# Redesigning a minibinder for a Mycobacteroides HhdD enzyme

The target was the putative bifunctional enzyme HhdD isomerase + cyclase/dehydrase from Mycobacteroides.

Target sequence: MHQTPFHFDEVRVRPADTTFPGQRALRVGKLDVELHELGPAHTVGDAIAFLPEHKVLFSGDLLTHAIVKVVWSGSIPNWIAALERIRTFGAKTVVPGHGPVLAGAEIDAAIDRGIAFWSDLHEQANRLYDLGTPVEDAAARMDVTKYPEAAVTLPIIIAAIYHECDPEIPFQSLTQALESISGQLAEAAAGPR

Starting minibinder sequence: MSPEEIARRVTAARAPYMKSEEAGIEMVFDFGDQYADELFKNEAQLERFKAAAREIISEIFNQ

Modelled complex:
Amino acid sequence: MHQTPFHFDEVRVRPADTTFPGQRALRVGKLDVELHELGPAHTVGDAIAFLPEHKVLFSGDLLTHAIVKVVWSGSIPNWIAALERIRTFGAKTVVPGHGPVLAGAEIDAAIDRGIAFWSDLHEQANRLYDLGTPVEDAAARMDVTKYPEAAVTLPIIIAAIYHECDPEIPFQSLTQALESISGQLAEAAAGPR
Amino acid sequence: MSPEEIARRVTAARAPYMKSEEAGIEMVFDFGDQYADELFKNEAQLERFKAAAREIISEIFNQ
Repeated sequence: MHQTPFHFDEVRVRPADTTFPGQRALRVGKLDVELHELGPAHTVGDAIAFLPEHKVLFSGDLLTHAIVKVVWSGSIPNWIAALERIRTFGAKTVVPGHGPVLAGAEIDAAIDRGIAFWSDLHEQANRLYDLGTPVEDAAARMDVTKYPEAAVTLPIIIAAIYHECDPEIPFQSLTQALESISGQLAEAAAGPR
Repeated sequence: MSPEEIARRVTAARAPYMKSEEAGIEMVFDFGDQYADELFKNEAQLERFKAAAREIISEIFNQ
């Protein structure tokens, strides 16, 4: 699968002269590459790569066109912070781990959508936690009708937010979230509950 | 859970947001592509998911 503009299996990586906390500078052929550790957000070891000479940022799963990834083992406040950090690079181009390339105004728009999404869900779930709502009951009491990104993954998101408050509450898997969803279109057409 | 059952559940959950057949297909296919490593053992399973999702979405939009 080497159909990118470069053939990565032919690239030799050299260690950089310096390493900073949470980042590393590398040289790949003639390209300077900065690696920045921004997690835990989506996962524990989330990182981005930035090419300062070309202003290209490889965002992995932290920033994509339309879909904000689930939280498997990170935190939502850290994800919001990671999105704000990505903004500061001044990238002209963002290449996500999945989905189309982001350029120009699309970059800030995607960041703004991600922050708005996470901030809203974080506020709603924390309010439910503070009211004593059991984690298994919280989904029914959240307003997520405007967020297609949450249509499948809401239980994972709630568990991650509750885990921030109480580490005894475990993260959820995608399989657990899928098991909670009816596969019948009649239920989807019946509207909200 | 089989790829076909995953397609049914994802499509059902996202159906209220589908503005057209084409948008619905893109939405569900993007889910499959994004989570392929978590959900599917190989490319063949991803293709089964997509085929099932396309059929379900077509049924929603074409009478």

Every structure and binding effect described here came from computation rather than experiment.

## 1. Ala15Tyr

Ala15Tyr, in the binder's first helix, was a likely improvement in predicted binding over the starting design. Neither the alanine nor the much larger tyrosine held a steady contact with the target, so the contacts did not explain the gain. This mutant became the baseline, the design on which further substitutions were made.

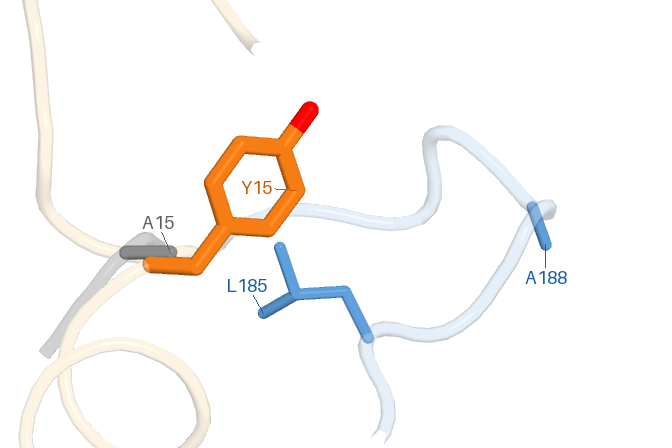
Ala15Tyr is shown with target Leu185 and Ala188, with the old side chain in gray, the new one in orange and target residues in blue. Dashes in these pictures mark polar contacts in a single prediction; the text counts only contacts that most of the models share.

## 2. Ala36Val

With Ala36Val in its second helix, the binder was predicted to underperform the baseline by a wide margin. Ala36 had no stable target contact, yet the mutant could not be placed confidently on the target. Valine is bulkier and less suited to helices than alanine, so it may have disturbed the binder's own fold. Ala36 stayed.

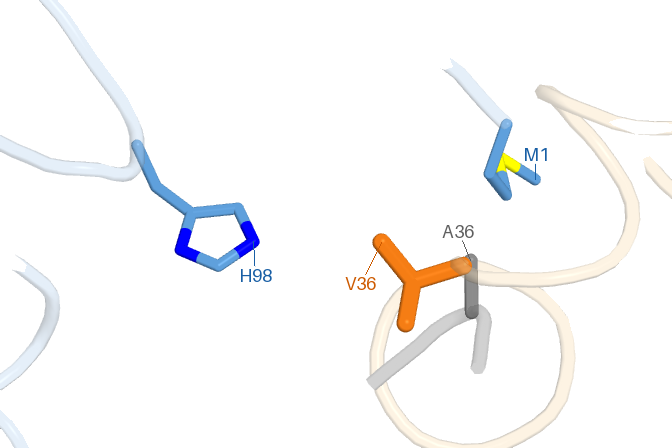
Ala36Val is laid onto the baseline pose, with target Met1 and His98.

## 3. Phe31Tyr

The predicted affinity conferred by Phe31Tyr trailed far behind that of the baseline. Phe31, in the second helix, rested against target Val152. Tyrosine kept that contact and added target Leu174, but binder Ala13 left target Ile181, and binder Tyr17 lost its hydrogen bond to the backbone of target Val144. A hydroxyl may have fitted poorly in these nonpolar surroundings and shifted the binder. Phenylalanine was retained.

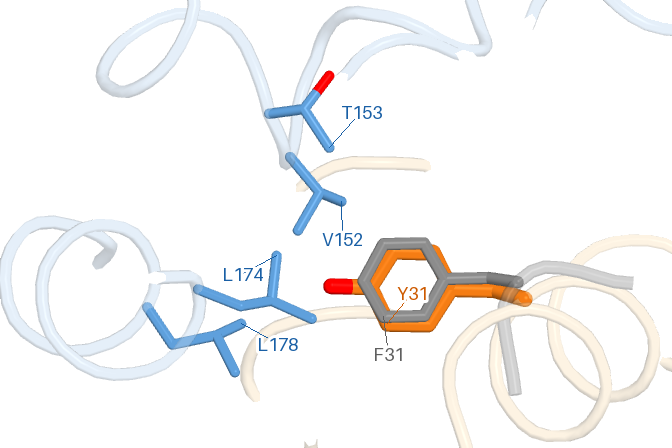
Phe31Tyr is shown with target Val152, Thr153, Leu174 and Leu178.

## 4. Arg14Tyr

If Arg14Tyr were made, the prediction indicated, binding would probably be improved. In the first helix, Arg14 only grazed target Pro148, Glu149, Ala151 and Val152, whereas tyrosine settled against Ala151 and Val152. A flat ring plausibly covered these small hydrophobic side chains better than a flexible, charged chain did. Tyr14 joined Tyr15 in the baseline.

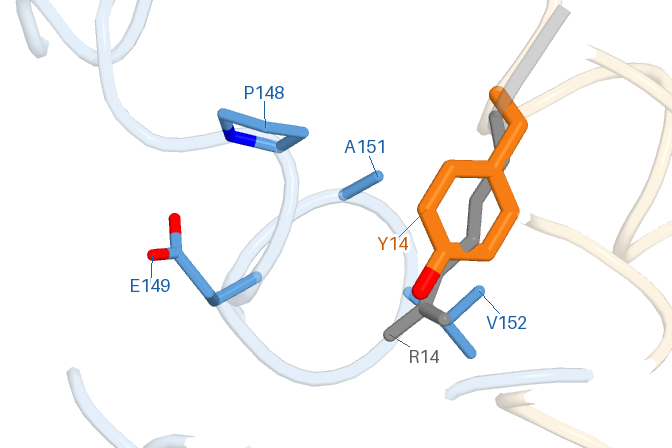
Arg14Tyr is shown with target Pro148, Glu149, Ala151 and Val152.

## 5. Phe31Val/Leu39Ala

Phe31Val/Leu39Ala was likely a major setback for modelled binding. Both substitutions shortened hydrophobic side chains in the second helix. Phe31 had touched target Val152 and Leu174 in this baseline, but valine held neither, and Ala39 only brushed the target Leu174 that Leu39 had packed against.

Elsewhere, binder Tyr35 reached target Thr153 and binder Glu38 reached target Leu174, while binder Tyr17 lost target Tyr147. Reduced hydrophobic packing was a reasonable explanation, although the cost could not be assigned to either substitution. Both were discarded.

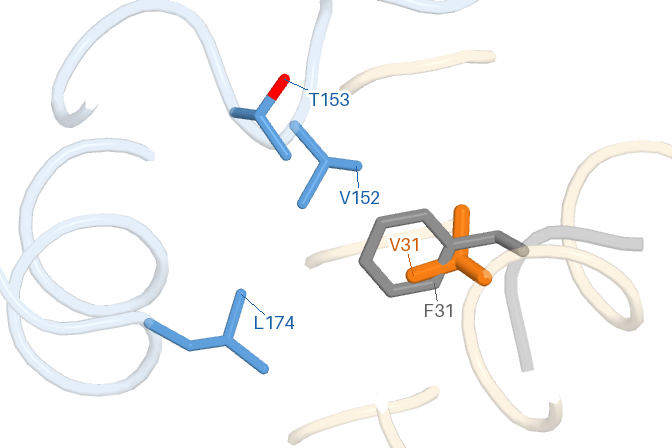
Phe31Val is shown with target Val152, Thr153 and Leu174.

## 6. Tyr14Phe

With Tyr14Phe in place, the binder appeared to match the baseline in predicted binding. Phenylalanine lay against target Ala151 and Val152 just as tyrosine had. Because the two differ only by a hydroxyl, the comparison suggested that the ring supplied the benefit at this position. The baseline kept Tyr14.

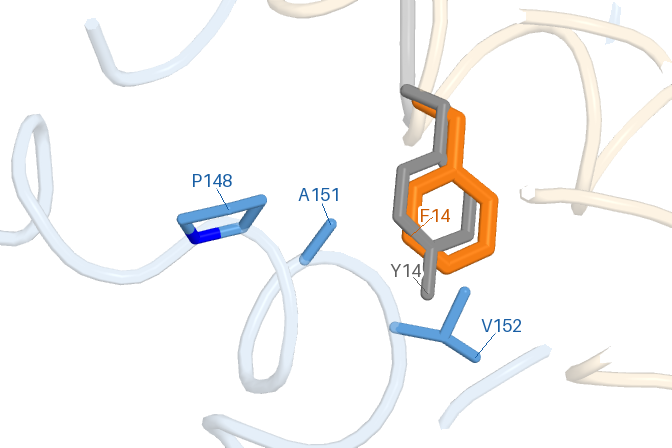
Tyr14Phe is shown with target Pro148, Ala151 and Val152.

## 7. Gln34Met/Ala44Glu

The computed affinity conferred by Gln34Met/Ala44Glu exceeded that of the baseline. Gln34, in the second helix, had leaned on target Lys69. Methionine touched both Lys69 and target His98, and its backbone formed a hydrogen bond to Lys69. Binder Tyr35 gained a hydrogen bond to the backbone of target Val70, while binder Glu38 lost its packing against target Trp72.

Position 44, in the third helix, had no steady target contact before or after. The flexible, nonpolar methionine may have seated the second helix better, but neither substitution was tested alone. Both entered the baseline.

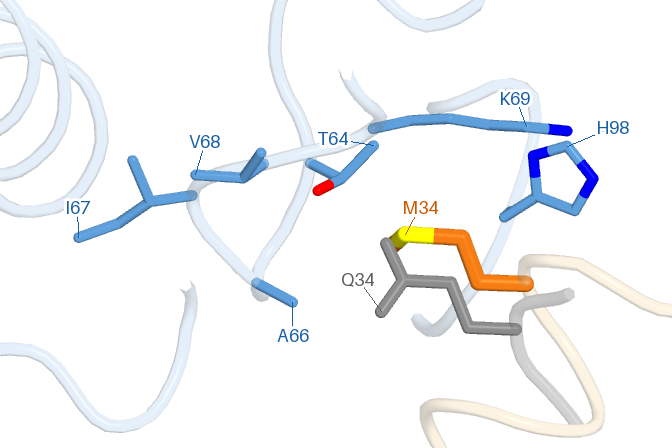
Gln34Met is shown with target residues including Ile67, Val68, Lys69 and His98.

## 8. Tyr35Glu

If Tyr35Glu were made, binding would be expected to be severely compromised. From the second helix, Tyr35 packed against target Lys69, Trp72 and Leu174 and hydrogen-bonded to the backbone of target Val70. With glutamate, no reliable binding pose emerged. A shorter, charged side chain probably could replace neither the ring's broad surface nor the hydroxyl's reach. Tyr35 stayed.

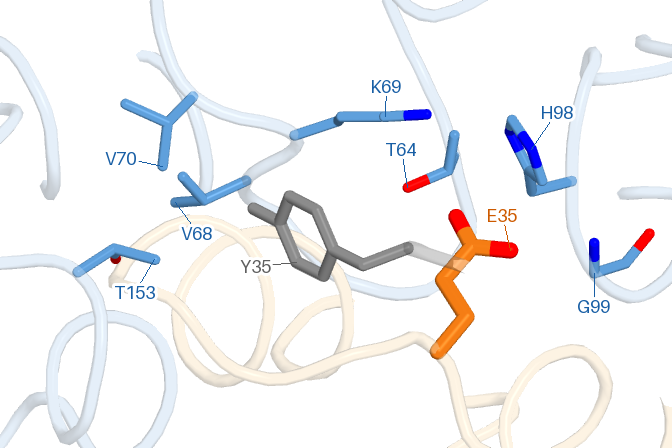
Tyr35Glu is laid onto the baseline pose, with target residues including Lys69, Val70, His98 and Thr153.

## 9. Asp30Asn

Asp30Asn was likely a wash for predicted binding. Aspartate, in the second helix, had no lasting target contact, while its neutral counterpart touched target Ile67. Removing the charge and adding that contact brought no evident net benefit, and the baseline kept Asp30.

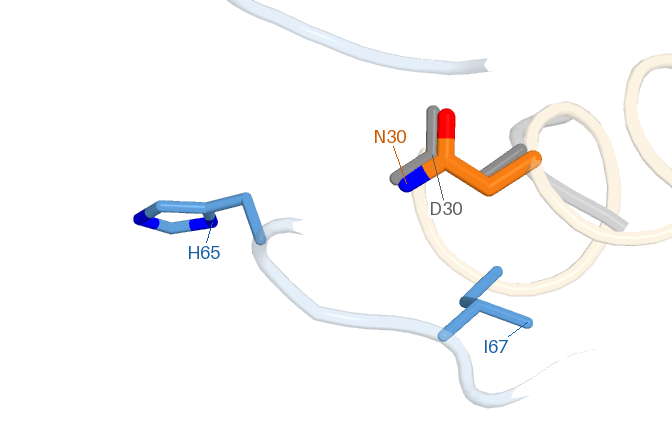
Asp30Asn is shown with target His65 and Ile67.

## 10. Val10Ile/Ile60Val

With Val10Ile/Ile60Val in place, the binder was predicted to underperform the baseline. In the first helix, Ile10 kept valine's contact with target Val152 and added target Leu178. In the third, Val60 met target Leu185, where Ile60 had made no steady contact. Binder Phe31 also gained target Thr153 and Leu174, and binder Tyr35 gained packing against target Val70.

Target Lys69, however, lost its hydrogen bond with binder Met34, its packing with Tyr35 and its salt bridge with Glu38. Those losses may have outweighed the added packing, though the two substitutions' effects could not be separated. Neither was kept.

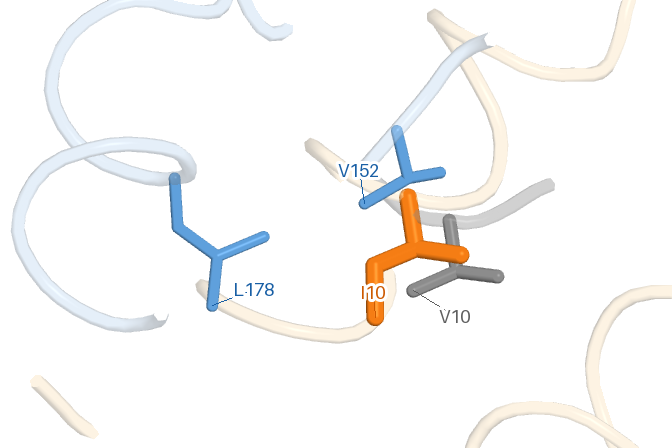
Val10Ile is shown with target Val152 and Leu178.

## 11. Tyr14Met/Tyr17Trp

The modelled affinity conferred by Tyr14Met/Tyr17Trp fell far short of the baseline's. In the first helix, Tyr14 had covered target Pro148, Ala151 and Val152. Tyr17 had packed against target Thr145, Tyr147, Pro148 and Ala151 while hydrogen-bonding to the backbone of Val144.

The mutant had no dependable pose. Methionine lacks a ring, and tryptophan is larger than tyrosine with a differently placed hydrogen-bond donor, so either could have spoiled the fit. Both tyrosines remained.

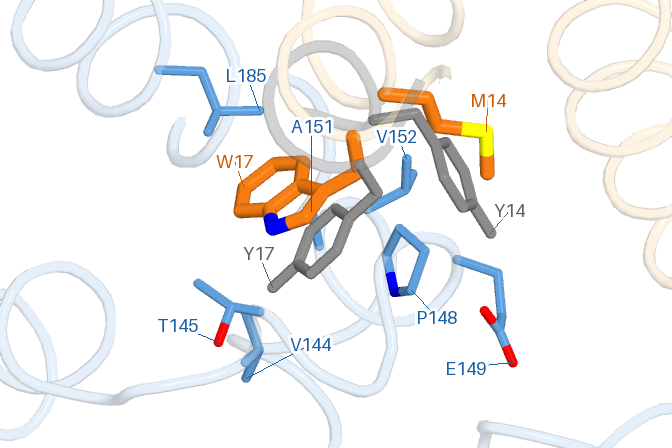
Tyr14Met/Tyr17Trp is shown with target residues including Val144, Thr145, Pro148, Ala151 and Val152.

## 12. Glu38Phe

If Glu38Phe were made, predicted binding would probably be greatly weakened. Glu38, in the second helix, formed a salt bridge with target Lys69, and the mutant could not be positioned with confidence. Phenylalanine has no charge to offer the lysine, so the lost pairing, the added bulk or both may have been responsible. Glu38 was retained.

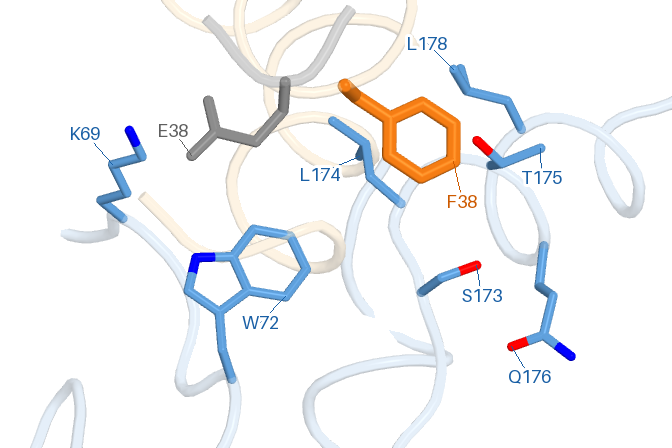
Glu38Phe is laid onto the baseline pose, with target residues including Lys69, Trp72 and Leu174.

## 13. Tyr14Trp/Glu38Leu

Tyr14Trp/Glu38Leu was likely a large setback for computed binding. Tryptophan enlarged the ring that had rested on target Pro148, Ala151 and Val152, and leucine removed the charge paired with target Lys69. No convincing pose resulted. This agreed with a need for an acidic residue at binder position 38, but left open whether Trp14 alone would have been tolerated. The baseline was unchanged.

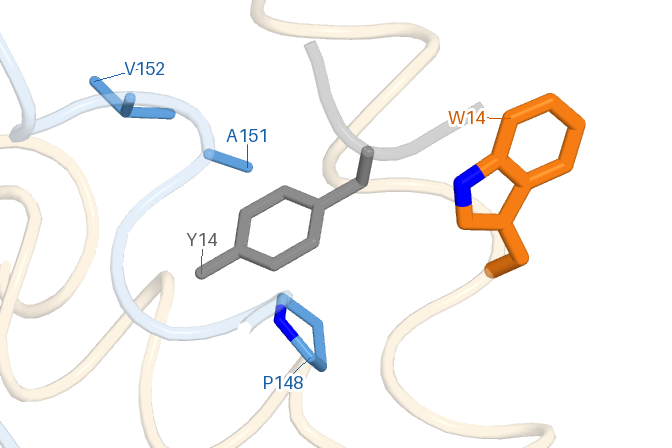
Tyr14Trp is laid onto the baseline pose, with target Pro148, Ala151 and Val152.

## 14. Ile6Trp/Phe31Lys

With Ile6Trp/Phe31Lys in place, the binder appeared to fall far below the baseline in predicted binding. Ile6, in the first helix, had touched target Leu178, and Phe31 had touched target Val152. The mutant's placement was too uncertain to assign new contacts. An oversized ring at one hydrophobic site or a charge at the other could each have done the damage. Neither was carried forward.

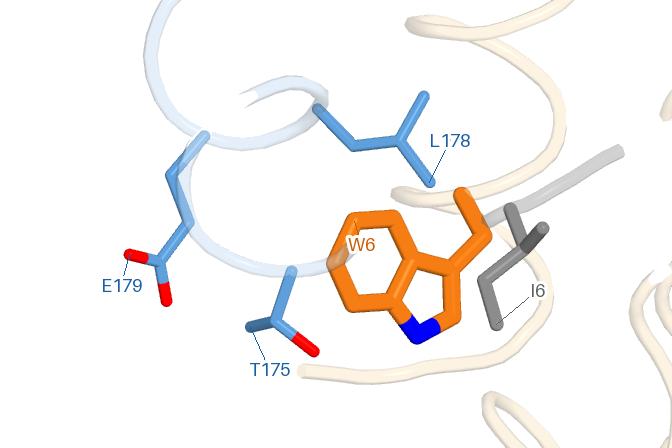
Ile6Trp is shown with target Thr175, Leu178 and Glu179.

## 15. Phe31Gln

The predicted affinity conferred by Phe31Gln trailed the baseline's by a large margin. Glutamine only skimmed target Val152, where phenylalanine had packed. Binder Ala13 also lost Val152, and binder Met34 lost its packing and hydrogen bond with target Lys69, although binder Tyr35 gained target Thr153. A smaller, polar side chain seemed to loosen the hold of both helices. Phe31 stayed.

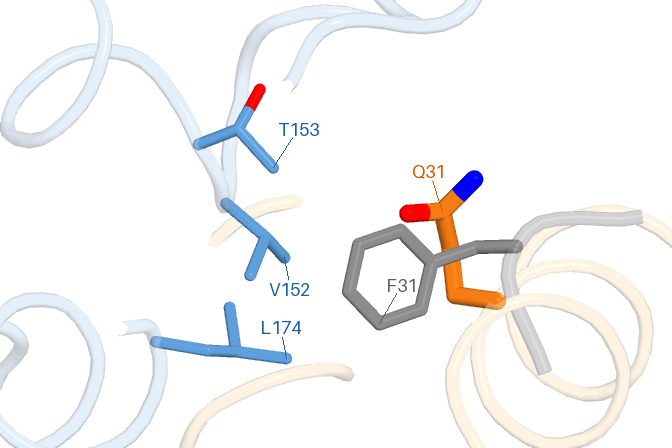
Phe31Gln is shown with target Val152, Thr153 and Leu174.

## 16. Ala12Val

If Ala12Val were made, binding would be expected to remain essentially untouched. Alanine, in the first helix, contacted target Leu185, and valine reached target Ile181 as well. Meanwhile, the backbone of binder Met34 lost its hydrogen bond to target Lys69. The gain and loss may have cancelled, and the baseline kept Ala12.

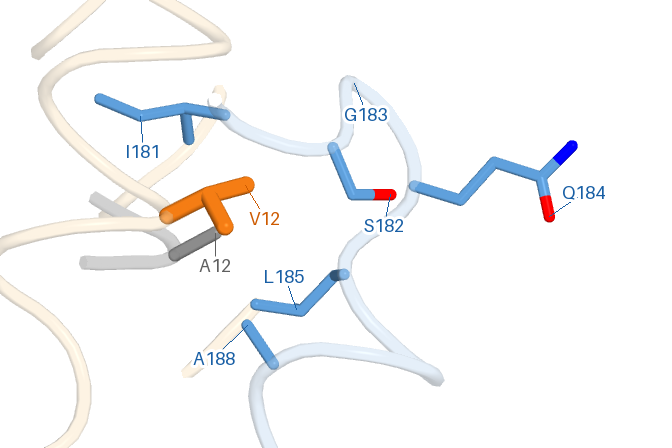
Ala12Val is shown with target residues including Ile181, Gly183 and Leu185.

## 17. Met1Asn/Arg9Lys

Met1Asn/Arg9Lys was likely neutral for predicted binding. At the binder's N-terminus, asparagine gave up methionine's contacts with target Leu178 and Glu179. In the first helix, Lys9 preserved arginine's packing against target Leu178 and Ile181 and the hydrogen bonds to their backbones, but lost the bond to the backbone of Glu179. Binder Ile6 also left target Leu178.

The lost contacts seemed dispensable, perhaps because lysine still offered a long chain ending in a hydrogen-bond donor. The baseline was unchanged.

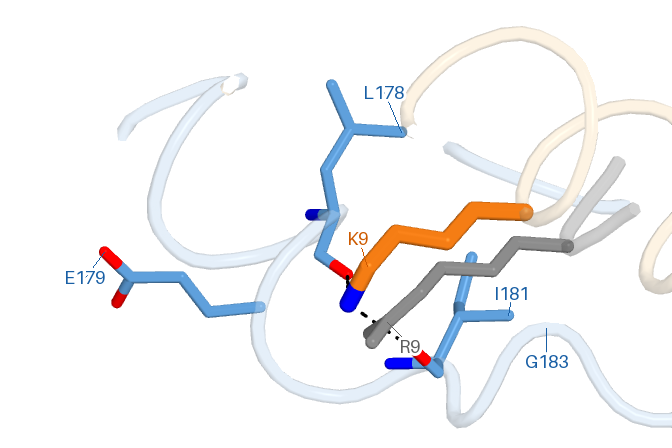
Arg9Lys is shown with target Leu178, Glu179, Ile181 and Gly183.

## 18. Phe31Tyr

With Phe31Tyr in place, now alongside Tyr14, Met34 and Glu44, the binder was again predicted to underperform the baseline badly. Both rings contacted target Val152, and binder Tyr35 gained target Thr153, so the contacts did not account for the drop. The repeated result suggested a cost of the hydroxyl itself, perhaps from burial without a polar partner. Phe31 was kept.

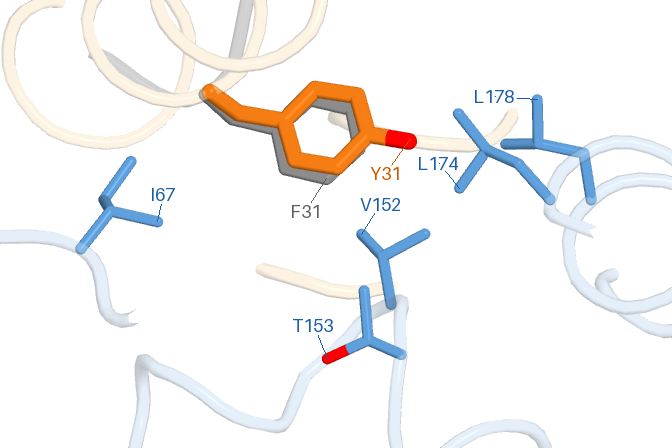
Phe31Tyr is shown with target Ile67, Val152, Thr153, Leu174 and Leu178.

## The resulting design

The best design overall carried Arg14Tyr/Ala15Tyr/Gln34Met/Ala44Glu. It had a confidently modelled interface and was predicted to bind far better than the starting minibinder. In this complex, binder Tyr15 rested against target Leu185, a contact that had not been steady when the tyrosine was introduced.

Final sequence: MSPEEIARRVTAAYYPYMKSEEAGIEMVFDFGDMYADELFKNEEQLERFKAAAREIISEIFNQ

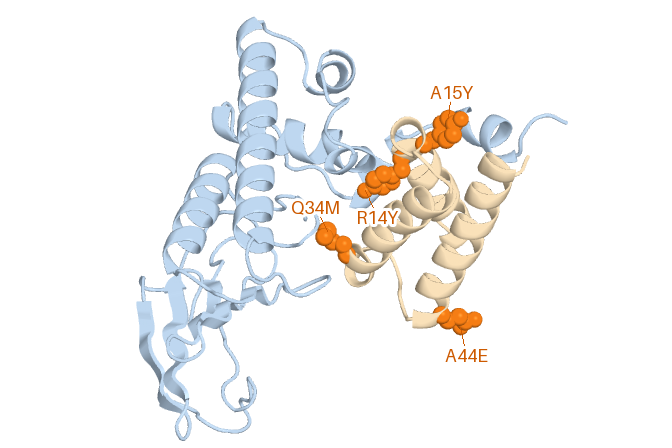
The whole complex is shown with the target in pale blue, the binder in pale orange and the Arg14Tyr/Ala15Tyr/Gln34Met/Ala44Glu side chains as orange spheres.

## What the target wanted from a binder

The predictions favored hydrophobic cover for target Pro148, Ala151 and Val152 from the binder's first helix. Tyrosine and phenylalanine served about equally at position 14, beside Val10, Ala13 and a Tyr17 that also hydrogen-bonded to the target backbone. Tyrosine was preferred to alanine at position 15. Toward the N-terminus there was more freedom: position 12 accepted valine, and position 9 bonded to the target backbone as either arginine or lysine.

On the second helix, the predictions favored phenylalanine at 31 against target Val152, tyrosine at 35 for packing and a hydrogen bond to the backbone of target Val70, and glutamate at 38 opposite target Lys69. Methionine at 34 and leucine at 39 completed this face, though the evidence for each came only from paired substitutions.

They argued against polar groups at binder position 31, even a single hydroxyl, and against glutamate at 35, valine at 36 and hydrophobic replacements at 38. Shrinking positions 31 and 39 together was also disfavored, as was Tyr14Met/Tyr17Trp. Extra hydrophobic contact brought no predicted gain when it came with the loss of interactions at target Lys69.